Worked Problems in Nanobody Design Against a Streptomyces Nitroreductase-Family Protein

Target, a nitroreductase/quinone reductase family protein from Streptomyces: MLLTYTGRKSGRRITIPVGYFDWEPGTVLASTFAHSTWIPNLRTGPTGRLRIRGRDYEAVPTVIEDHTAITELLGVFADRKSPREAKMVGLPGDRKPTPEELHEAGAPRRFVLFQLQT
Starting nanobody: QVQLVESGGGSVQAGGSLRLSCAASGNDIDEYMMGWFRQAPGKEREGVAALVPGYGITYYADSVKGRFTVSLDNAKNTVYLQMNSLKPEDTALYYCAAGILWDGESWGYPEQYQYWGQGTQVTVSA

Backbone model:
């Protein structure tokens, strides 16, 4: 998907390509790295704009960066998603991950849940 | 799974041009973010250029912007790096990389990419 956000220092509109997963109806889950520079702009700004499969949405972001919250999210992710999708986030795809594996997979990552507005 | 093989490296005088190729096998490269990295002797590996297929989005390091062009040939499952106006400081081992798109701003970070080639040497003499 394409994410457009306002840079907190420059005030400029910035558009970047971001990977995502379908999550709940009307929501998408994005994963990035802990060193991401665009996540801080979502905490203080208005809604982000998403372009998904040729359609534009206003979206309300929820940043998930607390390590306990990330570990819990990855537990739910492993239960809901395919083995291939689990491997994409650093989890075993062929069995239930251990608590230590959930923690390790989450340590380098940050997540953003986008609620799409129509 | 994707396997990557770089080619097109060599020696050239300053001001010259080279075209690097990265042939992919296994999966279609249009499912991946594609990157070029380089490592000069005694230096850390650095991002040079990247391409996100499907969006037509490209990224370049400031040091190569306007001189290097990354492009894609889907029919050949190949990524190219056209290097013009080469300088001695461009001398390095050049790597092709592929990764599932997480974050386009991370284009220059190795952790964005899961698959790597063995590299091709580029040497630019004064």
């Amino acid at each position: 998907m394409l994410l457009t956000y306002t840079g907190r220092k420059s005030g400029r509109r910035i558009t970047i390509p971001v990977g995502y997963f379908d999550w709940e109806p009307g929501t998408v889950l994005a994963s990035t790295f802990a060193h991401s520079t665009w996540i801080p702009n979502l905490r203080t700004g208005p809604t982000g704009r998403l372009r998904i499969r040729g359609r534009d949405y206003e979206a309300v972001p929820t940043v998930i960066e607390d390590h306990t919250a990330i570990t819990e999210l990855l537990g739910v992710f492993a239960d809901r998603k395919s083995p291939r999708e689990a491997k994409m986030v650093g989890l075993p795809g062929d069995r239930k991950p251990t608590p230590e594996e959930l923690h390790e997979a989450g340590a380098p990552r940050r997540f953003v849940l986008f609620q799409l507005q129509t | 799974q994707v396997q990557l093989v770089e080619s097109g490296g060599g020696s050239v005088q300053a001001g010259g041009s080279l075209r690097l190729s990265c042939a992919a096998s296994g999966n279609d490269i249009d499912e991946y973010m594609m990157g070029w990295f380089r490592q000069a002797p005694g230096k850390e590996r650095e991002g040079v250029a990247a391409l996100v297929p499907g969006y037509g989005i490209t990224y370049y390091a400031d040091s190569v912007k306007g001189r290097f062009t990354v492009s894609l040939d889907n029919a050949k499952n190949t990524v190219y790096l056209q290097m013009n106006s080469l300088k001695p400081e461009d001398t390095a081992l050049y790597y092709c990389a592929a990764g599932i798109l997480w974050d386009g701003e991370s284009w220059g970070y190795p952790e964005q990419y899961q698959y790597w080639g063995q590299g091709t040497q580029v040497t630019v003499s004064a």

Every structure and every outcome below is computed by a prediction model; no assay has tested any of it. Residues are numbered sequentially along each chain as shown.

The site on the target combines strand residues (M1, L2, I16, P17, V18, F21, S31, T32, F33, R109), loop residues (G19, Y20, H35, S36, T37, W38, P108) and a helical edge (R84, K87, M88). It is largely nonpolar, with hydrogen-bonding groups around T32, T37 and W38 and positive charge at R84, K87 and R109. The nanobody meets it with two loops. In CDR2, V52, Y55 and I57 rest against target P17, and the Y55 side chain hydrogen-bonds to the backbone of target M1. In CDR3, W102 covers a broad patch including target F21, F33 and M88, D103 hydrogen-bonds to target T32 and W38, and E105 hydrogen-bonds to target Y5 and T37. Each candidate below changes the parent, meaning the best design so far.

1. The first candidate carries I100L, L101N and G104A, all in CDR3. Does this trio improve on the starting design?
Prediction: it is a poorer predicted binder, so the starting design remains the parent. I100 touches target M88; L100 reaches R84 as well. L101 sits against target P17 and V18, whereas N101 contacts F21 and M88 and hydrogen-bonds to S31. A104 keeps the backbone hydrogen bond to P17 and adds contact with it. Meanwhile W102, itself unchanged, loses F21, S31 and F33 and gains P17. That lost aromatic coverage may outweigh the gains, though the three substitutions cannot be separated.

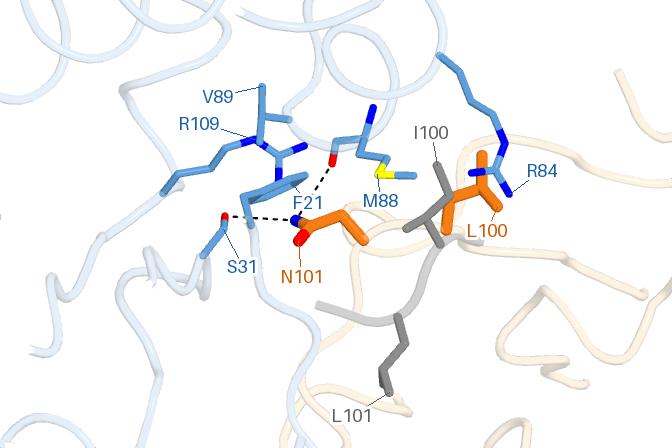
Close-up of L101N and I100L, with the old binder laid onto the new pose: old side chains gray, new ones orange, and target residues F21, S31, R84, M88, V89 and R109 blue. Throughout, dashed lines are the polar contacts of just the one model drawn; only those that persist from model to model count as bonds in the text.

2. The next candidate combines I57W in CDR2 with W102R, E111T and Q112F in CDR3. What happens to the complex?
Prediction: the four together are predicted to destabilize it severely, and the parent stands. In the parent, I57 touches target P17, E111 and Q112 touch F33, and W102 spans F21, S31, F33, M88, V89 and R109. The model cannot place the new binder with confidence, so no replacement contacts can be read. One likely contributor is W102R, which swaps a large aromatic for a positive charge close to the target's own R109.

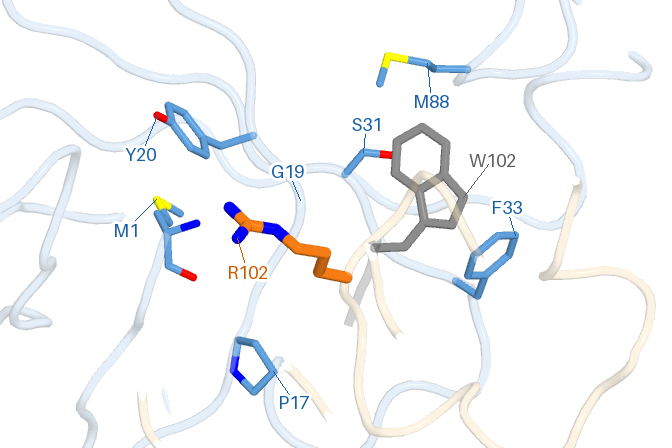
Close-up of W102R with target residues M1, P17, G19, Y20, S31, F33 and M88.

3. D103S, G104R, E105R and E111Y now alter four CDR3 positions. Does the interface tolerate them?
Prediction: the modelled interaction gets far weaker, and the parent is kept. D103 had hydrogen bonds to target T32 and W38, E105 had them to Y5 and T37, G104 paired with P17 through its backbone, and E111 lay against F33. None of these can be traced reliably in the new model. Removing two acidic side chains that both hydrogen-bond to the target is a plausible cause, but the group was tested only as a whole.

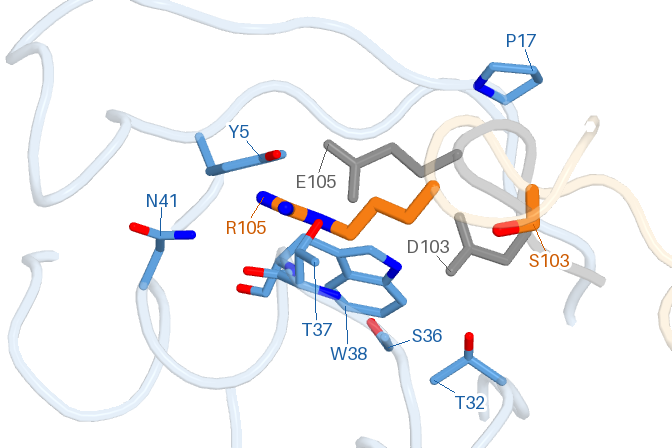
Close-up of E105R and D103S, with the variant laid onto the earlier design's pose, showing target residues Y5, P17, T32, S36, T37, W38 and N41.

4. This candidate returns to I100L and L101N, leaves G104 alone, and adds S106L and E111L. How does it compare with the parent?
Prediction: it is a better predicted binder and becomes the new parent. L100 and N101 make the same contacts as in candidate 1, and W102 again gives up F21, S31 and F33, this time for P17 and V18. The difference lies further along CDR3: L106 touches target F33 and H35 where S106 touched only F33, and L111 adds P108 to the F33 contact of E111. The extra nonpolar surface probably helps, although S106L and E111L are not tested apart.

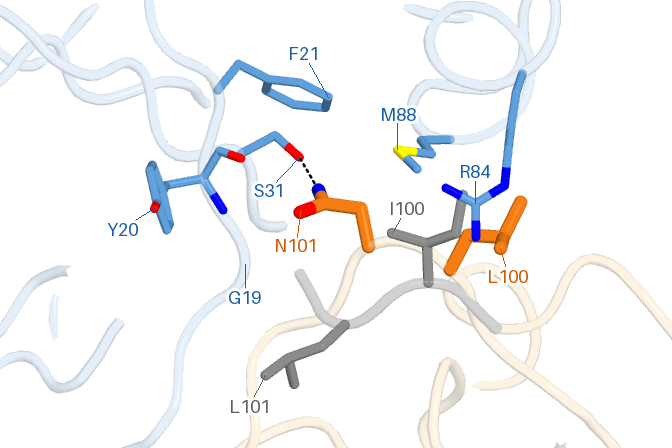
Close-up of L101N and I100L, with the old binder laid onto the new pose, showing target residues G19, Y20, F21, S31, R84 and M88.

5. A single substitution follows in CDR3: W102Y. Is the smaller aromatic an advantage or a loss?
Prediction: the modelled interaction gets stronger, and Y102 enters the parent. Because nothing else changes, the gain belongs to this substitution. W102 touched target P17 and V18; Y102 keeps P17, drops V18 and retains the backbone hydrogen bond to G19. Fewer contacts do not explain an improvement. Perhaps the smaller ring is simply easier to accommodate here.

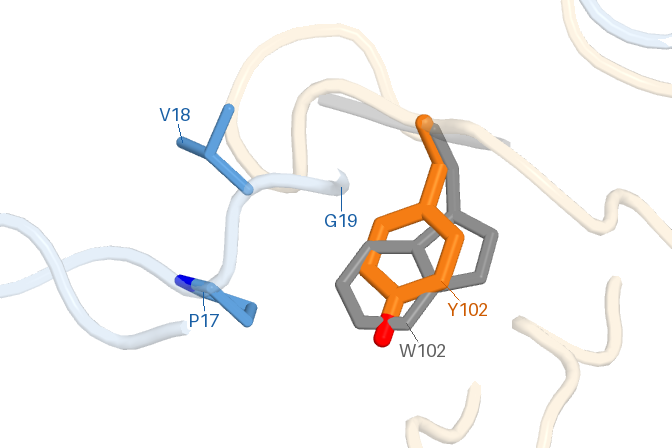
Close-up of W102Y with target residues P17, V18 and G19.

6. Consider V52T in CDR2 together with D103K and Y115W in CDR3. Does the complex hold?
Prediction: this candidate is a far poorer predicted binder, and the parent is unchanged. V52 had rested on target P17, D103 had hydrogen-bonded to T32 and W38, and Y115 had no steady target contact. The new pose is too uncertain to assign contacts. D103K reverses the charge at a hydrogen-bonding position, which may account for much of the damage, but V52T and Y115W came with it.

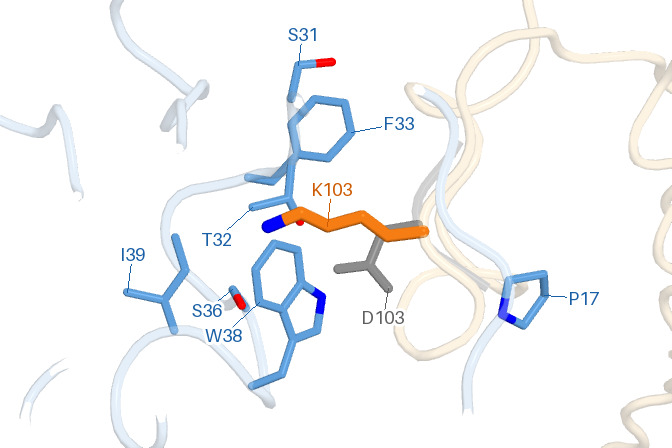
Close-up of D103K, with the variant laid onto the earlier design's pose, showing target residues P17, S31, T32, F33, S36, W38 and I39.

7. Y32I in CDR1 joins G104A and E105S in CDR3. Do these three help?
Prediction: together they are predicted to stabilize the complex, and all three are carried forward. Y32 made only slight contact with target R84, and I32 makes none. A104 preserves the backbone hydrogen bond to P17 and now touches that residue too. S105 keeps I16 and the hydrogen bond to T37 but gives up the one to Y5. Elsewhere, N27 gains a hydrogen bond to R84 while N101 loses its own to S31. The added methyl group of A104 against P17 may contribute, but no single substitution can be credited.

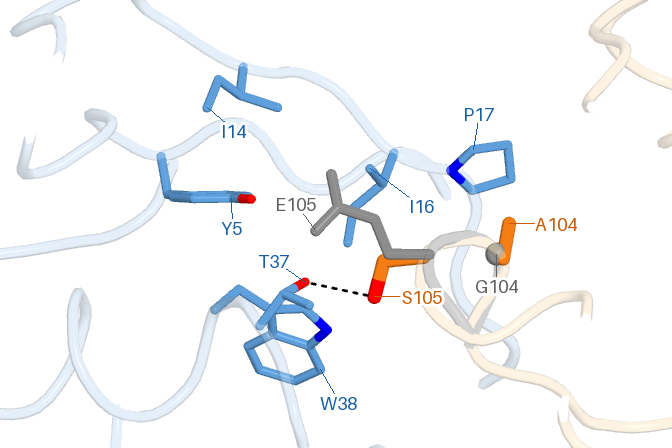
Close-up of E105S and G104A with target residues Y5, I14, I16, P17, T37 and W38.

8. I57P in CDR2 is combined with D103L, S105A and L111V in CDR3. Which way does the prediction move?
Prediction: sharply down; the modelled interaction gets much weaker and the parent stays. The parent contacts at stake are I57 on target P17, D103 with T32 and W38, S105 with I16 and T37, and L111 on F33 and P108. No dependable pose replaces them. D103L and S105A both remove side chains that hydrogen-bond to the target, a reasonable but unisolated explanation.

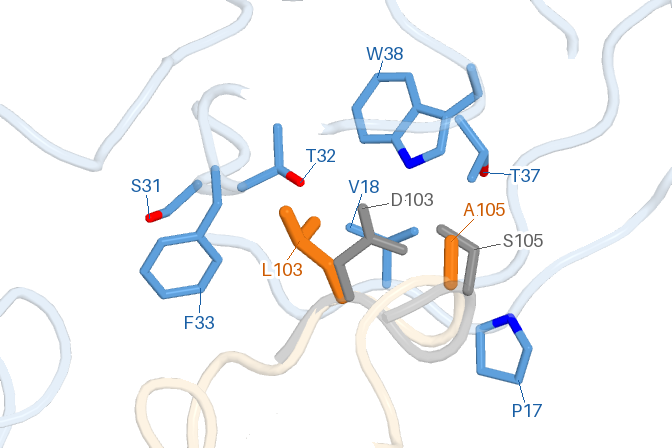
Close-up of D103L and S105A, with the variant laid onto the earlier design's pose, showing target residues P17, V18, S31, T32, F33, T37 and W38.

9. Four CDR3 substitutions come next: Y102N, D103N, S105A and Y109V. Can the loop absorb them?
Prediction: they are predicted to destabilize the complex strongly, so the parent remains. Y102 had touched target P17, Y109 had touched F33 and H35, and D103 and S105 had supplied hydrogen bonds to T32, W38 and T37. The model gives no trustworthy new arrangement. Losing two aromatic side chains from a largely nonpolar site could be part of the reason.

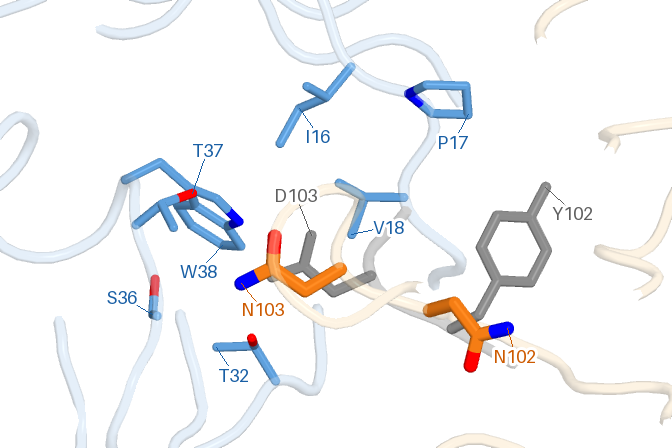
Close-up of D103N and Y102N, with the variant laid onto the earlier design's pose, showing target residues I16, P17, V18, T32, S36, T37 and W38.

10. Y59N in CDR2 is paired with L100T and L111H in CDR3. Is the result stronger or weaker?
Prediction: weaker; it is a poorer predicted binder than the parent, which is retained. Y59 only grazed target P17, and N59 has no steady contact. T100 makes just slight contact with M88, where L100 had rested firmly, and H111 keeps F33 but loses P108. Q114 also leaves M88. D28 gains a salt bridge with R84, while N27 loses its hydrogen bond there. The reduced nonpolar contact may outweigh the new charge pairing.

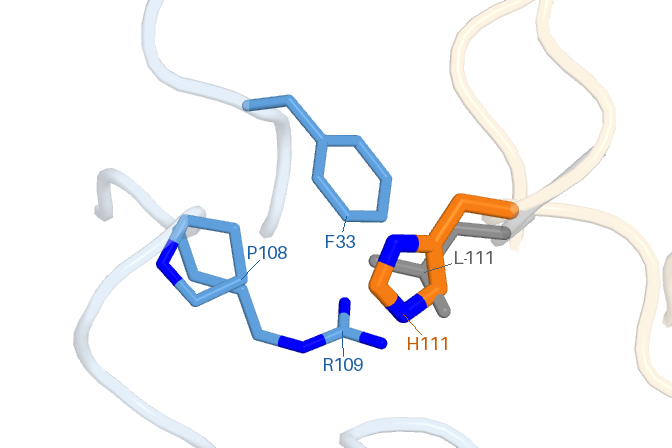
Close-up of L111H with target residues F33, P108 and R109.

11. V52M in CDR2 accompanies S105Q and L106N in CDR3. Do longer or more polar side chains pay off?
Prediction: they do not; the modelled interaction gets weaker and the parent is kept. M52 still touches target P17. Q105 hydrogen-bonds to T37 and to the backbone of T37 and W38, but leaves I16. N106 stays on F33 and hydrogen-bonds to H35 and S36. N27 loses its hydrogen bond to R84. The interface gains hydrogen bonds overall, yet ranks lower, perhaps because N106 replaces a nonpolar side chain with a polar one.

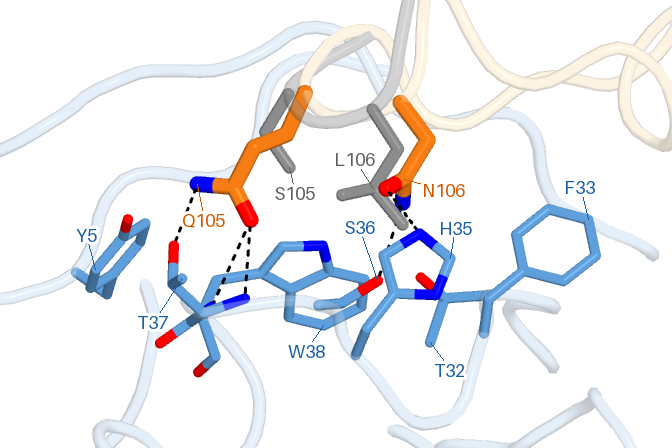
Close-up of S105Q and L106N with target residues Y5, T32, F33, H35, S36, T37 and W38.

12. Y59F is tested alone in CDR2. Does removing this hydroxyl matter?
Prediction: hardly; the predicted stability is essentially unchanged, and the parent stays. Y59 had only a marginal contact with target P17, and F59 has no steady one. A side chain that contributes so little contact probably has little to lose.

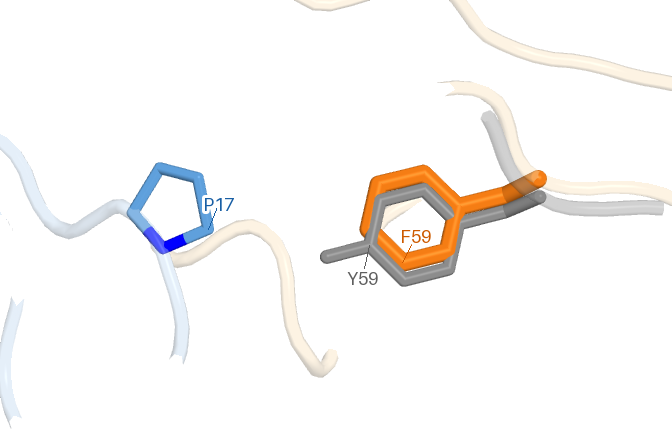
Close-up of Y59F with target residue P17.

13. A104G, S105E, L106S and Q114D restore three starting residues and add one new acid, all in CDR3. How does this candidate fare?
Prediction: it is a poorer predicted binder, and the parent holds. G104 keeps its backbone hydrogen bond to target P17 but loses the side-chain contact. E105 hydrogen-bonds to T37, including its backbone, and touches S36 and W38, but not I16. S106 keeps F33 and hydrogen-bonds to H35. D114 only skims K87 and M88, where Q114 had rested on M88. Lost nonpolar contact is again a plausible reason, shared among several substitutions.

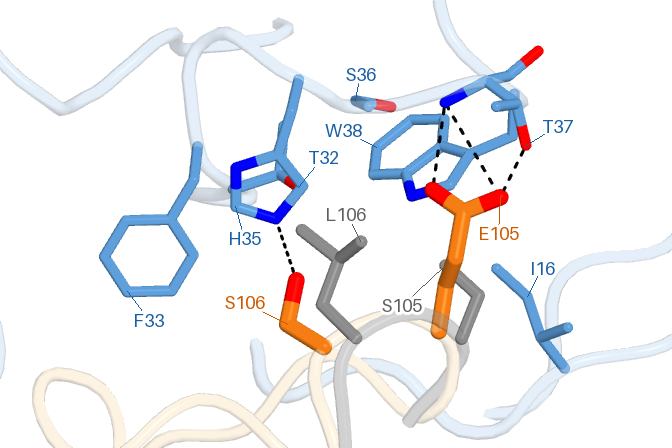
Close-up of S105E and L106S with target residues I16, T32, F33, H35, S36, T37 and W38.

14. L100N, D103G, Y109D and Y115V change four CDR3 positions. What becomes of the interface?
Prediction: the modelled interaction gets far weaker, and the parent is retained. L100 had rested on target M88, Y109 on F33 and H35, and D103 had hydrogen-bonded to T32 and W38; Y115 had barely met K87. No reliable contacts emerge for the new side chains. Glycine has no side chain with which to replace D103's hydrogen bonds, though the other three substitutions may share the blame.

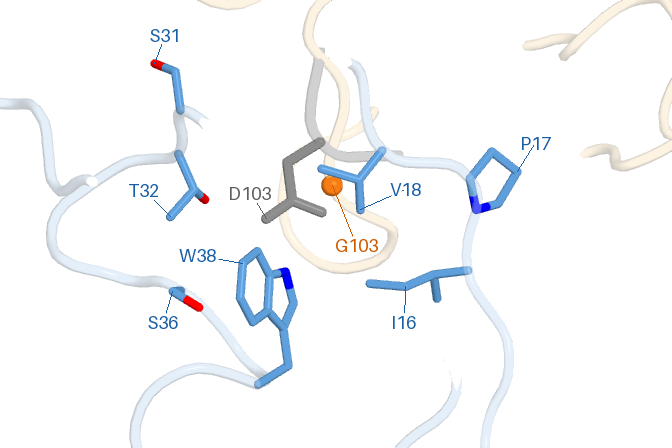
Close-up of D103G, with the variant laid onto the earlier design's pose, showing target residues I16, P17, V18, S31, T32, S36 and W38.

15. One substitution, L111K, puts a positive charge late in CDR3. Does it shift the balance?
Prediction: no clear shift; the candidate is level with the parent, which is kept. K111 still touches target F33 but no longer P108. Lysine's long carbon chain may preserve enough nonpolar contact to offset that loss.

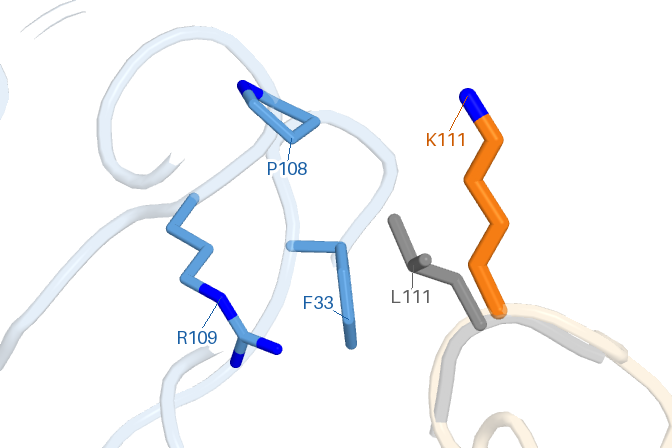
Close-up of L111K with target residues F33, P108 and R109.

The best design overall is the parent established by candidate 7. It is a far better predicted binder than the starting design, from which it differs by Y32I, I100L, L101N, W102Y, G104A, E105S, S106L and E111L.
Best design: QVQLVESGGGSVQAGGSLRLSCAASGNDIDEIMMGWFRQAPGKEREGVAALVPGYGITYYADSVKGRFTVSLDNAKNTVYLQMNSLKPEDTALYYCAAGLNYDASLWGYPLQYQYWGQGTQVTVSA

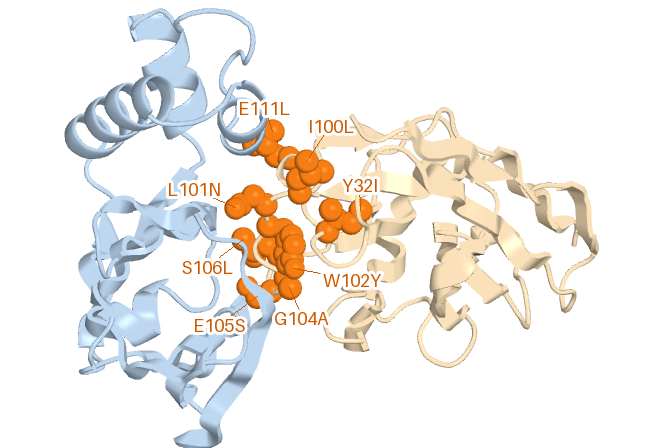
The whole final complex, with the target pale blue, the binder pale orange, and the side chains that differ from the start shown as orange spheres.

What does this target want from a binder? The predictions favor a CDR3 that combines nonpolar contact with a few well-placed hydrogen bonds. Position 103 favors aspartate, facing target T32 and W38: serine, lysine, leucine, asparagine and glycine all appear in candidates that collapse, though never alone. Position 102 favors tyrosine, the one clear single-substitution gain; arginine and asparagine appear only in failed groups.

Leucine is favored at 100, against target M88, and at 106, against F33 and H35; the more polar replacements tried there all sit in weaker candidates. Position 104 suits a small residue beside P17, with alanine in the best design. At 105, serine is enough: glutamine and glutamate make more hydrogen bonds to the T37 region, yet their candidates rank lower. Y109 is best left aromatic, and V52 and I57 left nonpolar against P17, although these lessons rest on grouped substitutions. N101 belongs to the best design but also to a losing candidate, so its own value is unsettled.

Positions 59 and 111 offer freedom, since Y59F and L111K change little. What the predictions advise against is positive charge at 102 to 105, loss of D103, and trading nonpolar contact for extra hydrogen bonds.